Side-chain substitutions in a minibinder against holo-[acyl-carrier-protein] synthase

The target was holo-[acyl-carrier-protein] synthase from Actinomycetes.

Target sequence: MAVVGVGVDVVDVDRFAATLSRTPGIAMRLFTPAERGLARPERLAARFAAKEAVAKVLGAPPGLEWHDAEVVLATGGRPSLRIRGTVAAAAQRLDIASWHLSLTHDGGVAIAMVVAES

Starting binder sequence: MSNFEEVSEKVMKHVLKIVKKYKLTPLSIGVDKEGNIYLILGYKEGKKKKKQLLILKKKKNKDELELEIKDIS

Every structure and every verdict on binding below came from computation, and none was measured.

1. The first variant, L16F/L27I, altered two binder leucines: L16 in helix 1, which lay against target V109 and I111, and loop residue L27, which touched target V8. With these substitutions, the binder was predicted to bind less tightly, so the starting sequence remained the working design. The variant could not be placed reliably on the target. A rigid ring at 16 or a shifted branch at 27 may have fitted poorly, but the two effects were not separated.

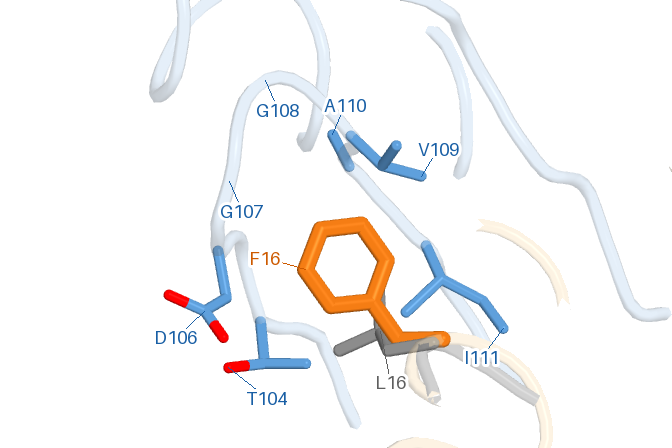
L16F laid onto the earlier pose near target V109 and I111, with the old side chain gray, the new one orange and target residues blue. These views use one predicted model apiece and draw its polar contacts as dashes; some don't hold up in repeat predictions, and the text doesn't count them.

2. L16K/I37Q changed L16 again, together with I37 in strand 2, which rested on target V3 and V6. Bearing these substitutions, the binder was predicted to bind far less strongly, and they were dropped. No dependable model of the complex emerged. Both put polar groups where leucine and isoleucine had met hydrocarbon, so burying them would probably have cost hydration with little in return.

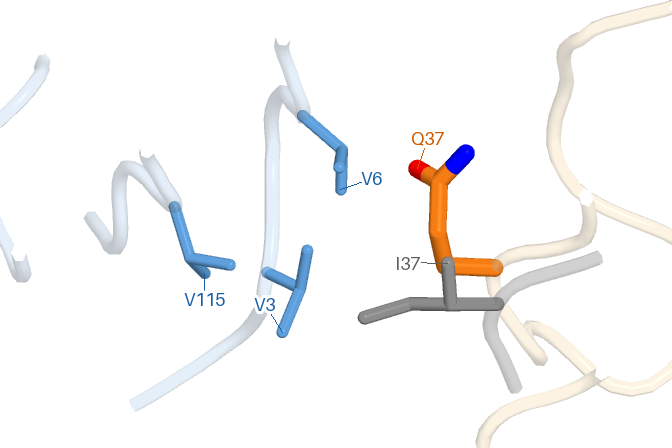
I37Q overlaid on the earlier pose beside target V3, V6 and V115.

3. In F4Q/I29F, the binder gave up F4, which sat against target H100, L101, S102 and V115, and I29, which covered target V6, G7 and V8. The predicted interaction suffered greatly, and the pair was set aside. The binding geometry was uncertain. Glutamine lacks the broad nonpolar face of a ring, while phenylalanine may have been too bulky at 29.

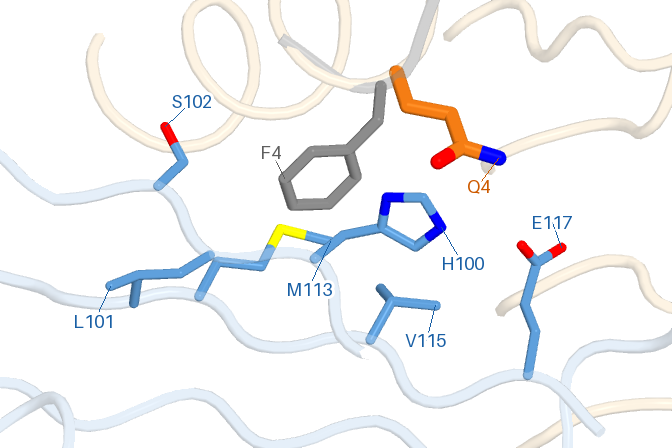
F4Q superimposed on the earlier pose near target H100, L101, S102 and V115.

4. L16W/I29M enlarged the binder residue facing target V109 and I111, and gave an unbranched side chain to the one facing target V6, G7 and V8. When these went into the binder, predicted affinity fell, and the working design stayed as it was. The new contacts could not be established. Both replacements were hydrophobic, which suggested that shape mattered as well as greasiness.

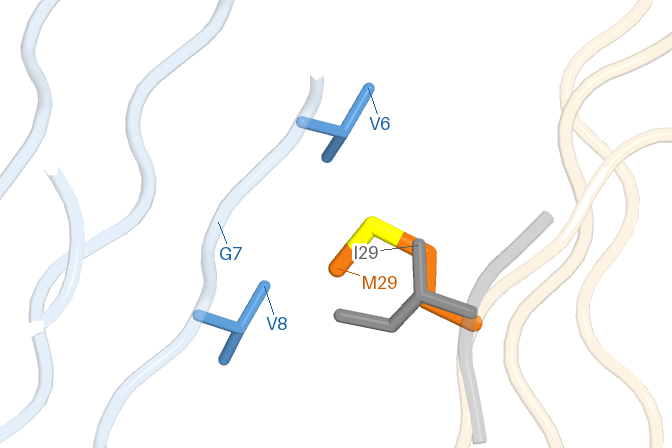
I29M laid onto the earlier pose next to target V6, G7 and V8.

5. M12A/V15L changed two neighbours on helix 1. Binder M12 had reached across target S102, L103, T104, I111 and M113, and binder V15 had touched target I111. In predicted binding, the advantage went to the working design, which was retained. The variant had no trustworthy placement. Alanine could not span the surface that methionine had covered, and a larger residue one turn away apparently did not compensate.

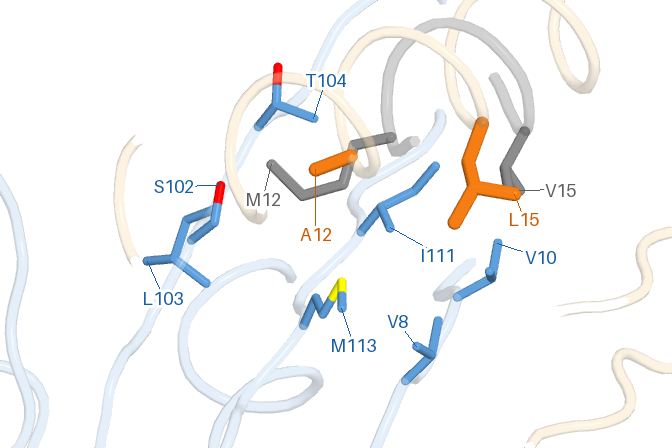
M12A/V15L with target S102, L103, T104, I111 and M113.

6. F4D/E5D replaced the binder's ring beside target H100 and V115, and shortened binder E5, which had formed a salt bridge with target R78. Swapped into the working design, the pair severely impaired predicted binding and was discarded. No reliable arrangement was found. Aspartate at 4 offered charge in place of nonpolar surface, and aspartates also tend to destabilize the body of a helix.

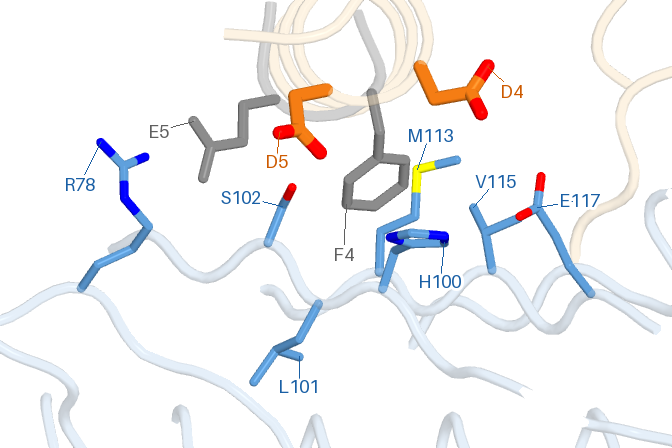
F4D/E5D with target R78, H100, L101, S102 and V115.

7. M1K/V31L involved binder M1, which leaned on target E117, and V31 in strand 1, which met target V3 and V6. With these changes, the binder appeared in the prediction to hold the target less tightly, and neither was kept. Lysine might in principle have paired with the glutamate, but the modelled complex was too uncertain to show this or to explain the loss.

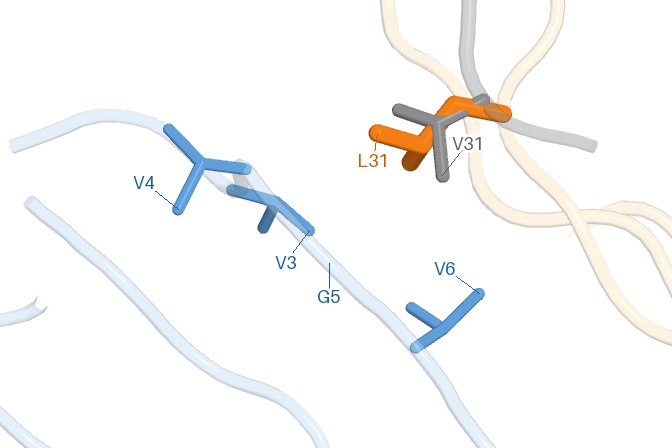
V31L beside target V3, V4, G5 and V6.

8. F4Y/K60P added a hydroxyl to the binder's ring at target H100, L101, S102 and V115, and replaced K60, a loop residue with no consistent target contact. Bearing both, the binder was computed to bind much less strongly, so the working design stood. Its position on the target was unresolved. The site may have had no room for a hydroxyl, or proline may have distorted the binder's loop.

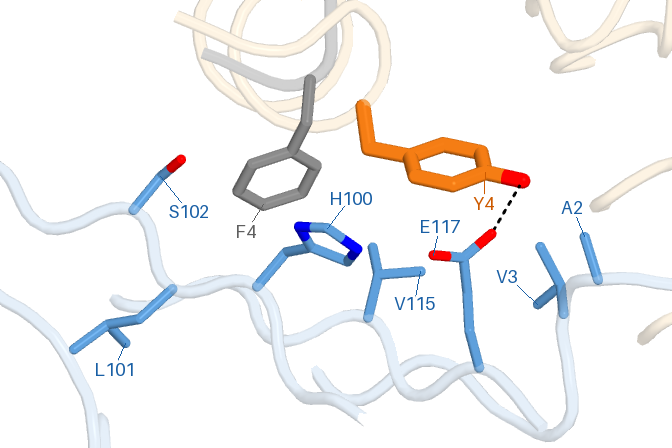
F4Y near target H100, L101, S102 and V115.

9. F4W/S8N enlarged the same ring and replaced binder S8, which had hydrogen-bonded to target S102. The modelled interaction suffered heavily, and the variant was not carried forward. No clear binding mode emerged. Positions 4 and 8 lay one helical turn apart and both met target S102, so enlarging them together may have crowded that spot.

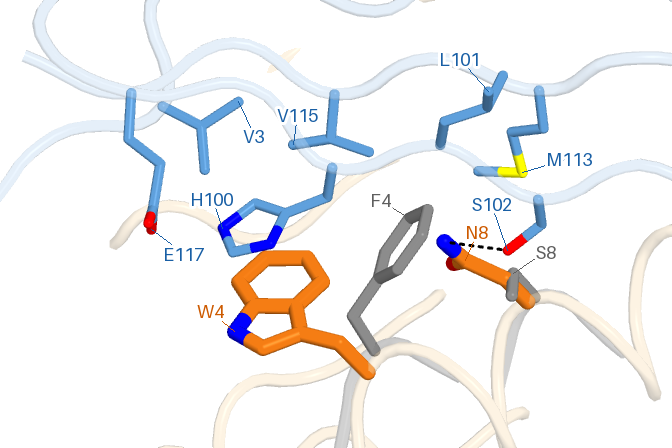
F4W/S8N with target H100, S102, M113 and V115.

10. F4L/L24I made the binder residue facing target H100 and V115 aliphatic and altered L24, a loop residue without a lasting target contact. Once these were introduced, predicted affinity fell sharply, and they too were dropped. The new contacts were indeterminate. Every variant lacking F4 had fared very badly, suggesting a need for phenylalanine's size and flat shape, although each had carried a second substitution.

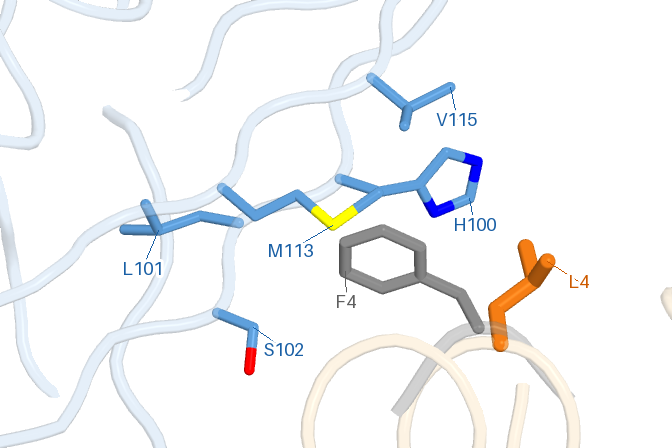
F4L overlaid on the earlier pose beside target H100, L101, S102 and V115.

11. E5Q/G35N neutralized the binder's salt-bridge partner for target R78 and added a side chain at G35, which had only grazed target V3. In predicted binding, the advantage went to the variant, which became the working design. Binder Q5 still lay against target R78 and now hydrogen-bonded to the backbone of target L101. Binder N35 touched target A2 and hydrogen-bonded to the backbone of target V3. Elsewhere, binder M1 gained contact with target H100 and V115, while binder V11 left target M113. The new backbone bonds plausibly outweighed the lost salt bridge, though neither substitution could be credited alone.

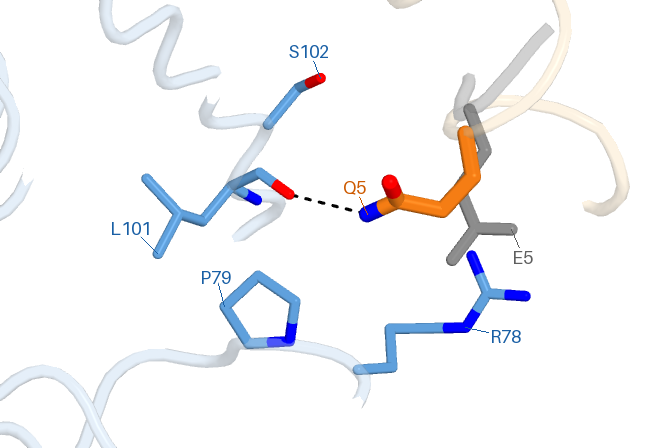
E5Q with target R78, P79, L101 and S102.

12. S8A/L27I removed the binder hydroxyl that bonded to target S102 and reshaped the residue on target V8. Swapped into the working design, the pair boosted predicted binding and was adopted. Binder A8 only brushed target S102 and M113, as binder I27 did target V8 and V10. However, binder Q5 now bonded to target S102, binder V11 returned to target M113, and binder L39 met target V8, although binder L16 and V31 each lost some contact. Alanine's preference for helices and a small resettling of the interface may have helped. The result also hinted that L16F had been the liability in variant 1.

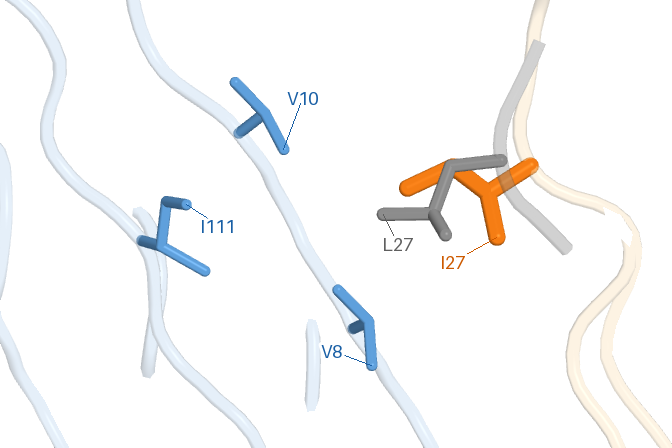
L27I near target V8, V10 and I111.

13. V15L/L16Q changed two binder residues resting on target I111, with L16 also touching target V109. With this pair, the binder was predicted to bind less tightly, and the working design was kept. Binder L15 stayed on target I111, while Q16 contacted target T104, D106 and I111 and hydrogen-bonded to the backbone of target V109. Binder M12 lost contact with target M113. The added hydrogen bond apparently did not repay the loss of nonpolar packing.

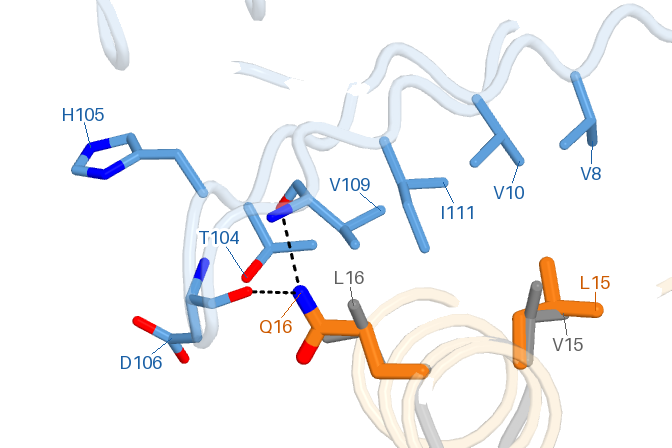
V15L/L16Q with target T104, D106, V109 and I111.

14. V31I/I37P altered binder V31, then touching target V3, and binder I37, which lay on target V3, V6 and V115. Bearing these substitutions, the binder was predicted to bind more strongly and became the working design. Binder I31 made only glancing contact with target V4, while P37 settled against target V3, G5 and V6. Binder M1 gained target V3 and traded its packing on target E117 for a hydrogen bond from its own backbone, whereas binder Q5 lost its contacts with target R78 and L101. Proline often disrupts strands, but its compact ring may have suited the surface near a glycine. These mixed changes did not clearly explain the gain.

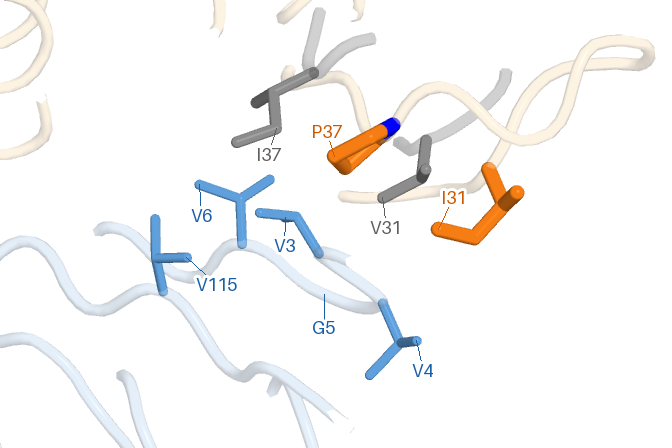
V31I/I37P beside target V3, V4, G5, V6 and V115.

15. I29L/P37I changed binder I29, by now against target V6, K56 and V57, and restored isoleucine in place of the proline on target V3, G5 and V6. The predicted interaction was essentially unaffected, so the working design stayed. Binder L29 covered target V6, G7 and V8, and binder I37 met target V3, V6 and V115. The hydrogen bond from binder Q5 to target L101 returned, while that from binder M1 to target E117 disappeared. The two nonpolar arrangements seemed comparable, so proline was probably not essential.

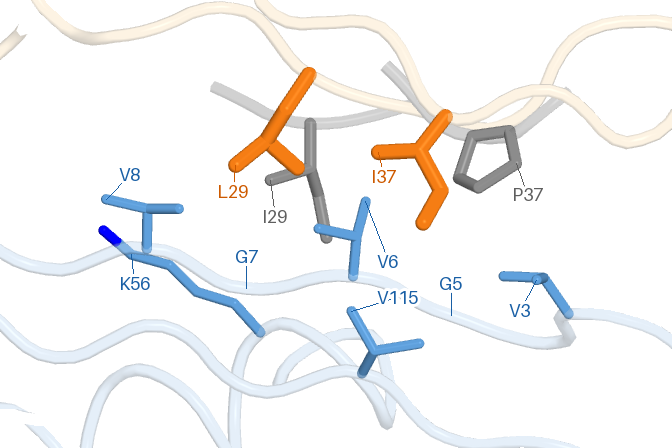
I29L/P37I with target V3, V6, V8, K56 and V115.

16. V15G/K58E removed the binder side chain on target I111 and reversed the charge of binder K58, which had only skimmed target V3. When these went in, predicted affinity dropped steeply, and the pair was rejected. The complex could not be modelled with confidence. Glycine may have both left a gap and loosened helix 1, though the charge reversal could also have contributed.

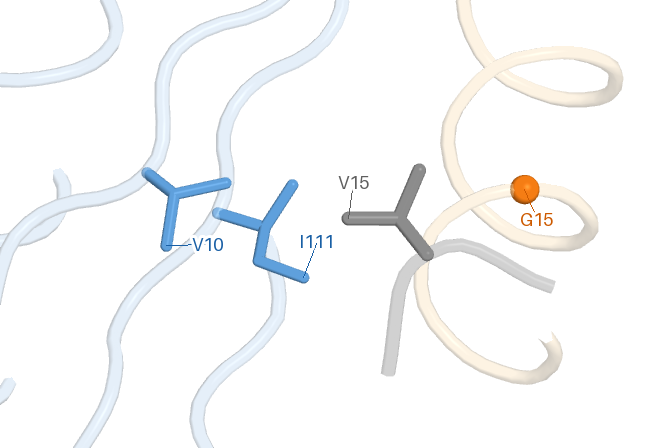
V15G laid onto the earlier pose near target V10 and I111.

17. M12Y/L39T replaced binder M12, which spanned target S102, T104, I111 and M113, and binder L39, which touched target V6 and V8. In predicted binding, the working design held a large advantage and was retained. Binder Y12 hydrogen-bonded to target S102 and the backbones of target S102 and L103, but no longer touched target M113, and binder T39 kept only target V8. The salt bridge from binder K20 to target D106 also vanished, as did the contact of binder I29 with target V6. As in variant 13, extra hydrogen bonds seemed a poor exchange for nonpolar fit.

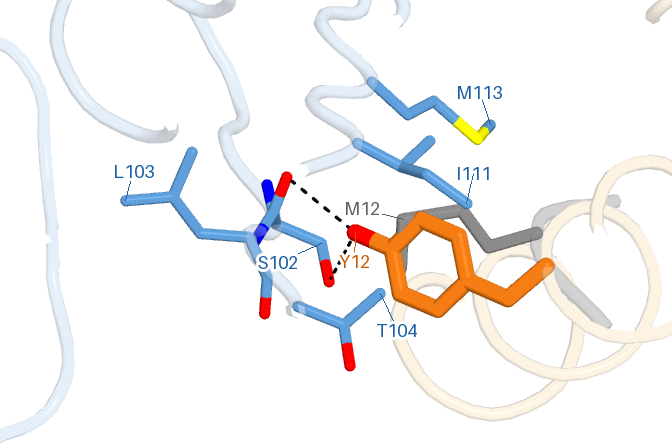
M12Y with target S102, L103, T104, I111 and M113.

The best design overall was variant 14, which carried E5Q/S8A/L27I/V31I/G35N/I37P. It was predicted to bind far better than the starting design, and its interface was modelled with confidence.

Final binder sequence: MSNFQEVAEKVMKHVLKIVKKYKLTPISIGIDKENNPYLILGYKEGKKKKKQLLILKKKKNKDELELEIKDIS

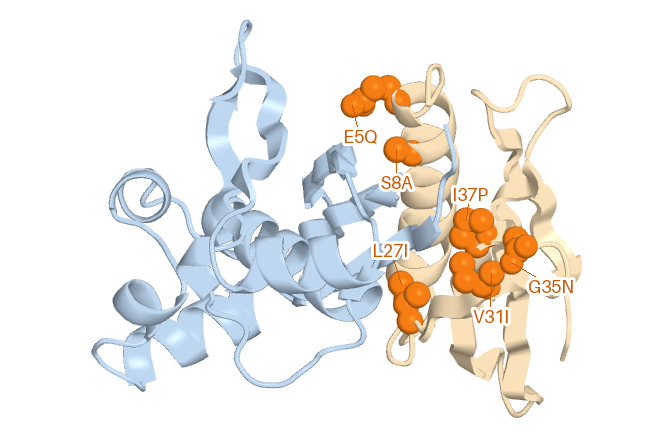
The final complex, with the target pale blue, the binder pale orange and the side chains that differ from the start as orange spheres.

The predictions favored a binder that covered the target's largely nonpolar strands with closely fitting side chains. On helix 1, this meant phenylalanine at 4 against target H100, L101, S102, M113 and V115, and flexible methionine at 12 across target S102, T104, I111 and M113. Binder V11, V15 and L16 extended the aliphatic cover over target M113 and I111, and binder K20 supplied a positive charge for target D106. A second patch called for aliphatic residues at binder positions 27, 29, 37 and 39, facing target V3, V6 and V8, with some latitude in shape at 29 and 37.

Around these patches, the predictions favored amides at binder positions 5 and 35, alanine at 8 and isoleucine at 31, although each arrived as half of a pair. They disfavored variants that replaced F4 or M12, put glycine at 15, made 16 aromatic or polar, or made 37 or 39 polar. New hydrogen bonds accompanied better predicted binding when the main nonpolar side chains were kept, and did not rescue variants that gave them up.